Substitutions in a minibinder against OsmC

The target is the osmotically inducible protein OsmC from Chloroflexota, possibly one domain of it.

Target sequence: MSTSATVNGVDSAAIAALRTKLQNEPAAGDTLWRAEVTWRGGFLNEIRIRDLPPSYADEPKALGGSDTAPNPVEQLLGALGSCLAIGYTANASLRGIQIQELRVELEGHIDLPVFLGLREGHAGYTGIEVRVHLKAEAPQEVLEELHQHVLRTSPVGQTIEKAIPLHATLLSD

Starting binder sequence: NPEYERLYRQAKAVAKEIIRVSQKEAAVERRARRRGGATPRERREIRRYERQLKRLQRENVRLNAQTAAVA

In silico complex, binder last:
Amino acid sequence: MSTSATVNGVDSAAIAALRTKLQNEPAAGDTLWRAEVTWRGGFLNEIRIRDLPPSYADEPKALGGSDTAPNPVEQLLGALGSCLAIGYTANASLRGIQIQELRVELEGHIDLPVFLGLREGHAGYTGIEVRVHLKAEAPQEVLEELHQHVLRTSPVGQTIEKAIPLHATLLSD
Amino acid sequence: NPEYERLYRQAKAVAKEIIRVSQKEAAVERRARRRGGATPRERREIRRYERQLKRLQRENVRLNAQTAAVA
Repeated sequence: MSTSATVNGVDSAAIAALRTKLQNEPAAGDTLWRAEVTWRGGFLNEIRIRDLPPSYADEPKALGGSDTAPNPVEQLLGALGSCLAIGYTANASLRGIQIQELRVELEGHIDLPVFLGLREGHAGYTGIEVRVHLKAEAPQEVLEELHQHVLRTSPVGQTIEKAIPLHATLLSD
Repeated sequence: NPEYERLYRQAKAVAKEIIRVSQKEAAVERRARRRGGATPRERREIRRYERQLKRLQRENVRLNAQTAAVA
């Protein structure tokens, strides 16, 4: 049995060291994440996160946008899918499991009349279907356990599935 | 509606230019922060991009309003 420190292109030794550090210093694991969104006219918005290149949000033509960037409900699916993919990659790599294929497909339904104020109801997704295509060098029962672990530990997945407080303050004159 | 389609294409072009200018400004700001501060040239460049973005944003608002009016 051999565990490569770079299985799947991941420094799993660095992840394991971080796990050990946080077992010894739990307060260091309390992290804050931020984003700033700036309106750029119409439905175009600029998204700034740390020192990274900006990303953008828009709306499709049918919704009155310029269709220059994905809309917010599409980006929510992208955030969920990438969170799951990172979860698989990190956890498989810590276990020395080589991934041959990983692809996450996501879809969901939105009731547009509710968003537009034409009907009362839930404005968000009523459900999200996720299909994970994983080929990896491990027995199927190990891959199923990995799958359940990733679902249980996904920050984005848990944020979507659980009611969390949302506090919004308007600062205007 | 040919007037609607023309205005829509103009608004989309302005939105794309906003994105391009925003990316250029962000690249200058990122390099300056990694170096520990902006040079005088870089500060002038950032201010020029900010003025350009404000002008483009006003144009984007105007074009979207015109497009909505003929839709």

The structures and binding effects described here, however plausible, are computed rather than measured.

The first variant is Y8W/R30N, both in the binder's first helix. Y8 rests against target K61 and S66, hydrogen-bonding to the S66 backbone, while R30 lies against target D51 and P53. Predicted affinity goes up. W8 extends its packing to target D67 and bonds to the G65 backbone instead. N30 bonds to target R48 and the backbone of D51 and L52, though binder R33 loses its salt bridge to D51. Broader loop coverage or the new bonds could explain the gain. This becomes the working design.

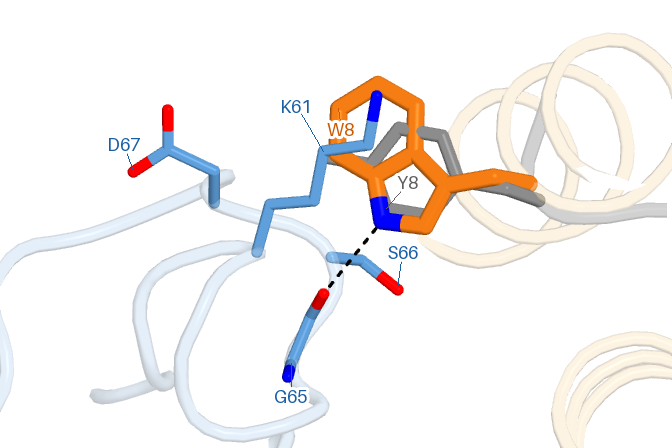
Y8W near target K61, G65, S66 and D67, with the old side chain gray, the new one orange and target residues blue. Only one of the repeated predictions is pictured each time, with dashes for its possible hydrogen bonds; a bond that most other predictions lack is treated as absent in the text.

Next comes K12R/Q57E. K12 touches target S66 and T68, and Q57, in the second helix, hydrogen-bonds to target R40. My read of the prediction is a gain in affinity. R12 bonds to the backbone of target S66 and D67, and E57 forms a salt bridge with R40. Arginine's forked tip suits exposed carbonyls, and glutamate complements a positive charge, so either may help. Both are kept.

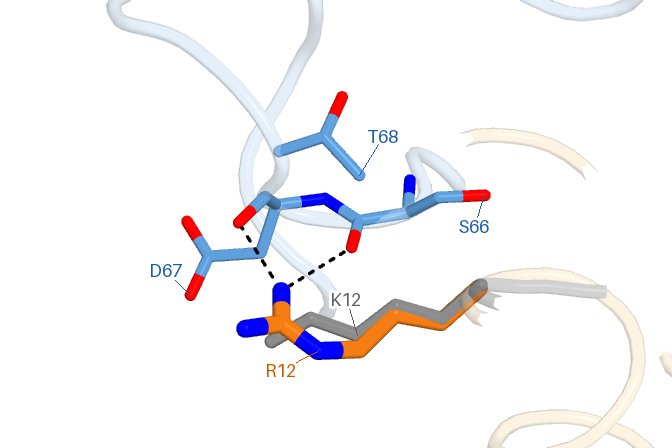
K12R beside target S66, D67 and T68.

In E5L/N30Q, E5 starts out salt-bridged to target K61, and N30 bonded to the backbone of target D51 and L52. In the model, the pair makes the binder less sticky. L5 only grazes K61, the longer Q30 loses the L52 bond, and binder E25 loses a salt bridge to target R40. Weaker polar pairing is the likely cost, and the working design stands.

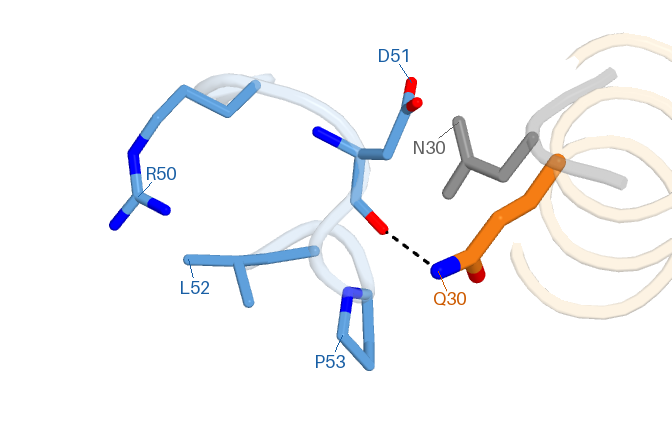
N30Q by target R50, D51, L52 and P53.

R12W/E57W replaces the arginine bonded to the target's S66 and D67 backbone and the glutamate paired with target R40. Predicted affinity falls sharply, and no reliable bound arrangement emerges. Bulky tryptophans probably cannot reproduce those polar interactions. Neither is kept.

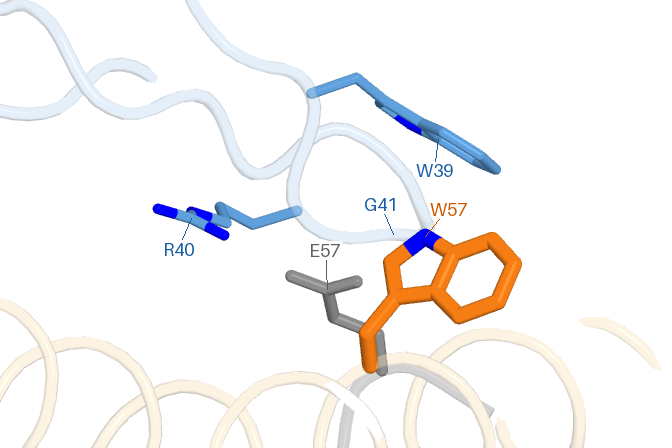
E57W near target W39, R40 and G41.

E5L/N30T again changes the partner of target K61 and the asparagine on the target's D51 loop. I read the prediction as a loss in affinity. L5 hardly reaches K61, short T30 hardly reaches D51, and binder E25 again loses target R40. Both E5L variants suffer, suggesting that this charge matters, but each also changes position 30. The variant is set aside.

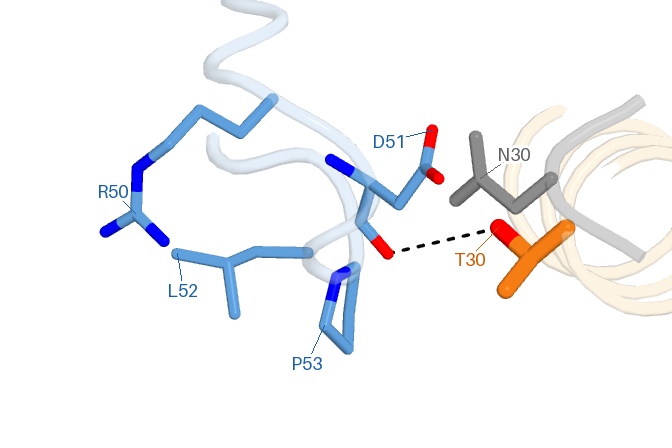
N30T by target R50, D51, L52 and P53.

E29T/R34K/E57D alters residues that respectively pair with target R48, lean on target D51 and pair with target R40. The modelled binder is about as sticky as before. T29 hydrogen-bonds to R48, K34 still meets D51, and D57 keeps the salt bridge. Preserving these partners probably explains the tie, and either acid seems to serve at 57. The working design is unchanged.

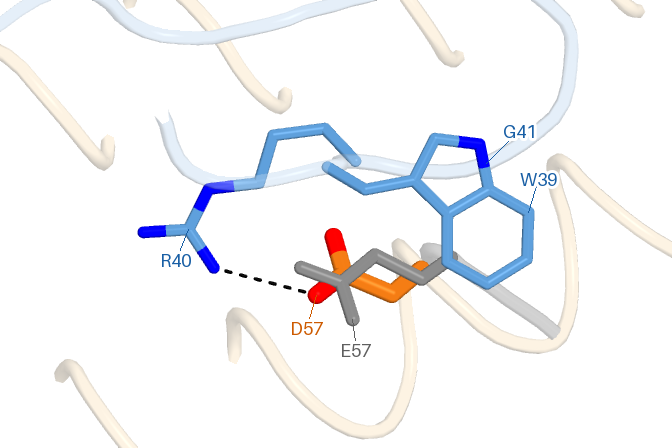
E57D near target W39, R40 and G41.

In Y4W/W8D, the original Y4 only brushes target K61, whereas W8 covers K61, S66 and D67 and bonds to the G65 backbone. Predicted affinity drops steeply, with no dependable placement on the target. Swapping a broad ring for a small acid near target D67 is the likelier cause, though W4 may contribute. Both are discarded.

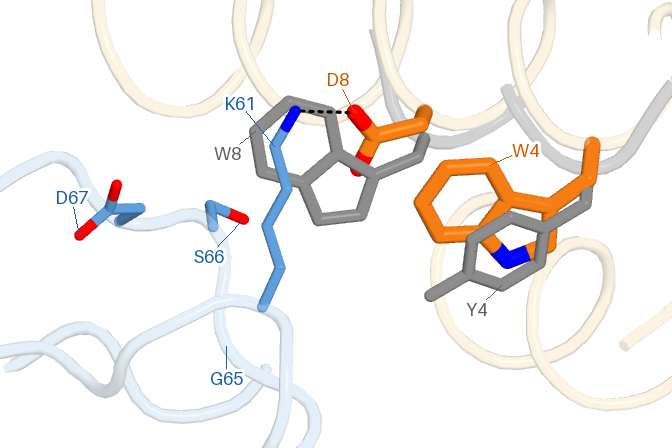
W8D and Y4W around target K61, G65, S66 and D67.

W8F/N30R changes that same tryptophan and the asparagine bonded to target D51 and L52. My reading is a probable loss in computed affinity. F8 still packs on target K61 and S66 but loses D67 and, lacking a hydrogen-bond donor in its ring, the G65 bond. R30 trades backbone bonds for packing along target D51, L52 and P53. Either exchange could be responsible, and neither is adopted here.

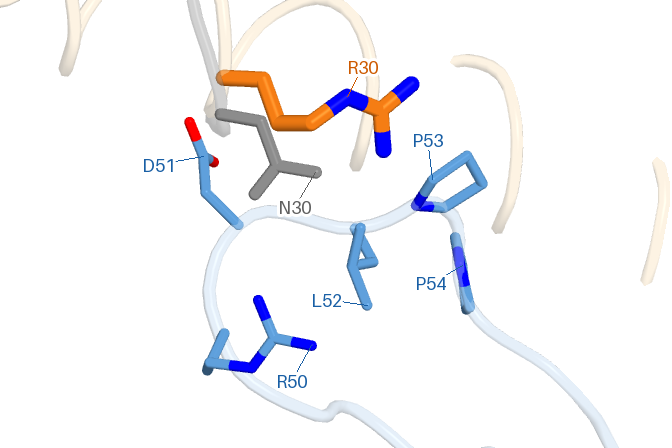
N30R along target R50, D51, L52, P53 and P54.

I18W/S22N sits midway along the first helix, where I18 touches target R40 and L44, and S22 hydrogen-bonds to target E46 and Y56. The model finds this binder stickier. W18 spreads across R40, L44, E46 and Y56, while N22 preserves the serine's bonds. Binder K16 and N64 also gain contact with target T68 and G42, respectively, although N30 loses its L52 bond. The large ring plausibly covers the target's strands better. This is the new working design.

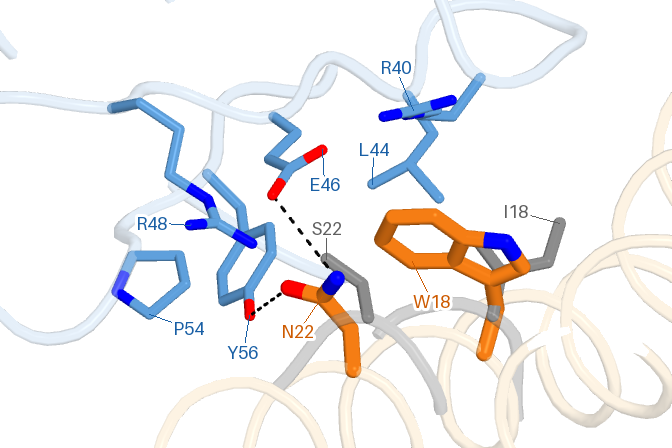
I18W and S22N among target R40, L44, E46, R48, P54 and Y56.

W18I/N64K changes the ring on those strands and the second-helix asparagine against target G42. Predicted affinity goes far down, and the binder finds no convincing position. Earlier designs docked with I18, so reduced coverage alone seems insufficient. Lysine may fit poorly by G42, or I18 may work poorly with N22. The working design stays.

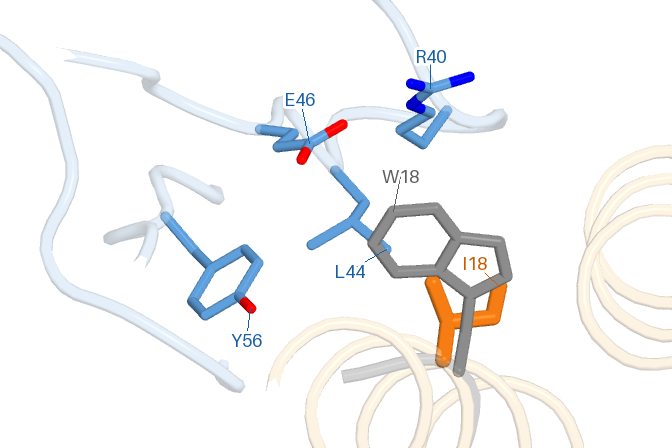
W18I laid onto the earlier design's pose, with target R40, L44, E46 and Y56.

In I19T/N30S, I19 begins against target L44 and Y56, and N30 bonds to the target's D51 backbone. I read this as a large predicted loss, with no trustworthy complex. Threonine puts a hydroxyl against a hydrophobic patch, and serine may fall short of the loop. Other replacements at 30 still docked, which casts more suspicion on T19. Neither carries forward.

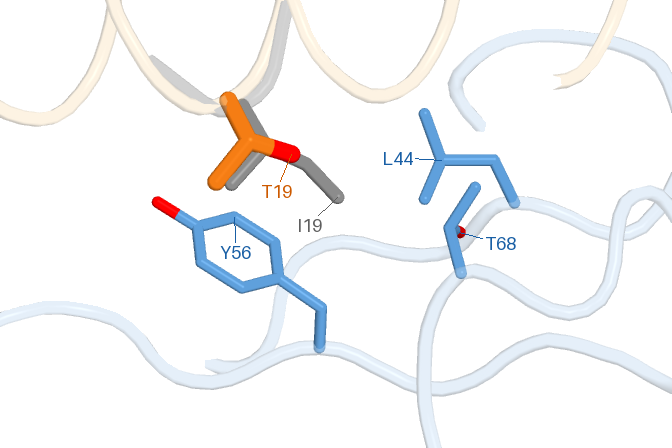
I19T laid onto the earlier design's pose, with target L44, Y56 and T68.

K16N/R33N replaces the lysine touching target T68 and the arginine now salt-bridged to target D51. The modelled binder becomes much less sticky and has no well-defined pose. Asparagine lacks their reach and charge and is less favorable in helices, any of which might matter. Both are dropped.

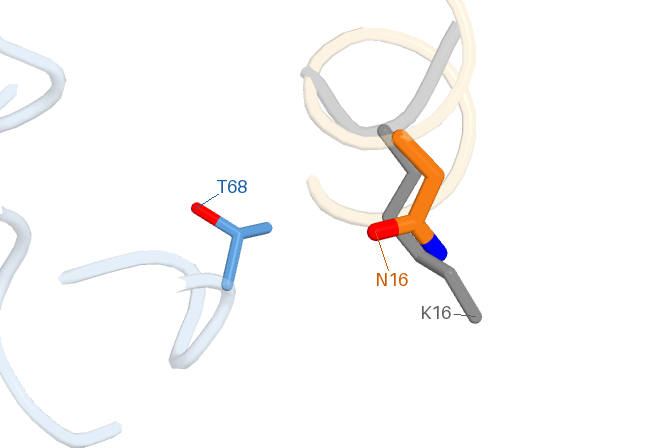
K16N laid onto the earlier design's pose, with target T68.

A26S/N30R/R33K lies late in the first helix. A26 touches target P54, N30 bonds to the target's D51 backbone, and R33 pairs with D51. Predicted affinity rises. S26 stays against P54, R30 lies along D51, L52 and P53, and K33 touches D51 without the salt bridge. Wider loop coverage may help. R30 also appeared in the weaker W8F variant, so either F8 caused that loss or arginine's value depends on its surroundings. All three enter the working design.

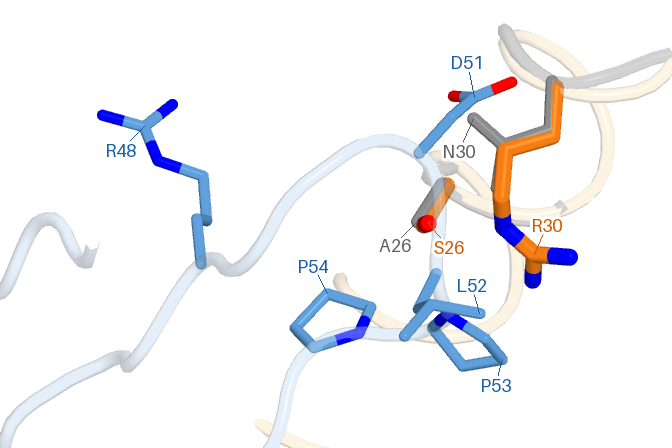
N30R and A26S near target R48, D51, L52, P53 and P54.

In A11S/V61T, A11 just skims target S66, while V61 packs against target W39. My read of the model is a large loss in affinity. S11 remains marginal, but T61 makes no lasting contact, and binder N60 loses its bonds to the backbone of target R40 and G41. Valine and threonine have similar shapes, so added polarity probably loosens the second helix from W39. The variant is not kept.

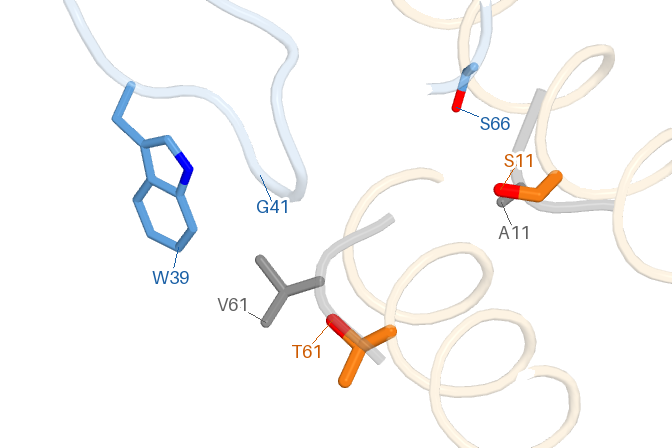
V61T and A11S with target W39, G41 and S66.

A15Y/E57A changes an alanine lightly touching target L44, S66 and T68, and the glutamate paired with target R40. In the model, the binder is far less sticky and has no credible docking position. Tyrosine may crowd a tight space, while alanine cannot form the salt bridge. The working design is retained.

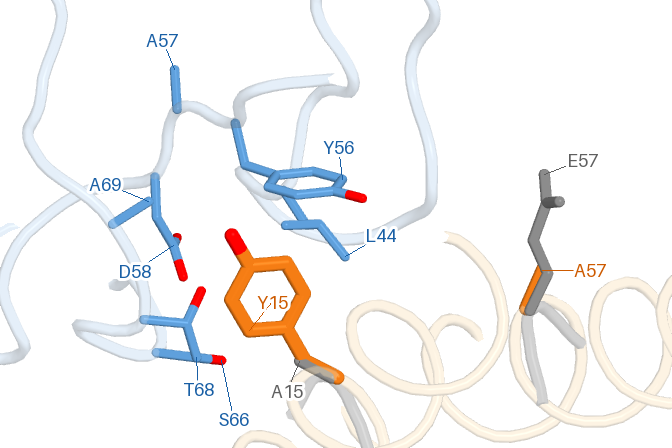
A15Y and E57A laid onto the earlier design's pose, with target L44, Y56, A57, D58, S66, T68 and A69.

The best design overall carries Y8W/K12R/I18W/S22N/A26S/R33K/Q57E, with position 30 back at its original arginine. It has a confidently modelled interface and is predicted to bind far better than the start.

Final binder sequence: NPEYERLWRQARAVAKEWIRVNQKESAVERRAKRRGGATPRERREIRRYERQLKRLERENVRLNAQTAAVA

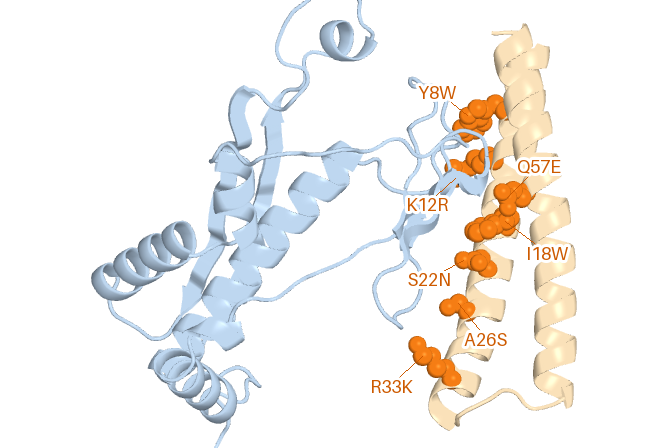
The final complex, with the target pale blue, the binder pale orange and side chains that differ from the start as orange spheres.

Because substitutions came in groups, individual preferences remain inferences. On the target's strands, the predictions favor hydrophobic cover from binder W18 and I19 over L44 and Y56, and from binder V61 against W39. Around these, they favor a hydrogen-bonding side chain at 22 for target E46 and Y56, an acid at 57 for target R40, and binder N60 bonded to the R40 and G41 backbone.

On the target's loops, they favor an acid at 5 for K61, tryptophan at 8 by G65 and S66, and arginine at 12 for the S66 and D67 backbone. Long, basic side chains seem to suit 16, beside target T68, and 30 and 33, by target D51. The predictions argue against polar replacements at 19 or 61, smaller residues at 8, bulk at 12, 15 or 57, lysine at 64, and giving up the acids at 5 and 57.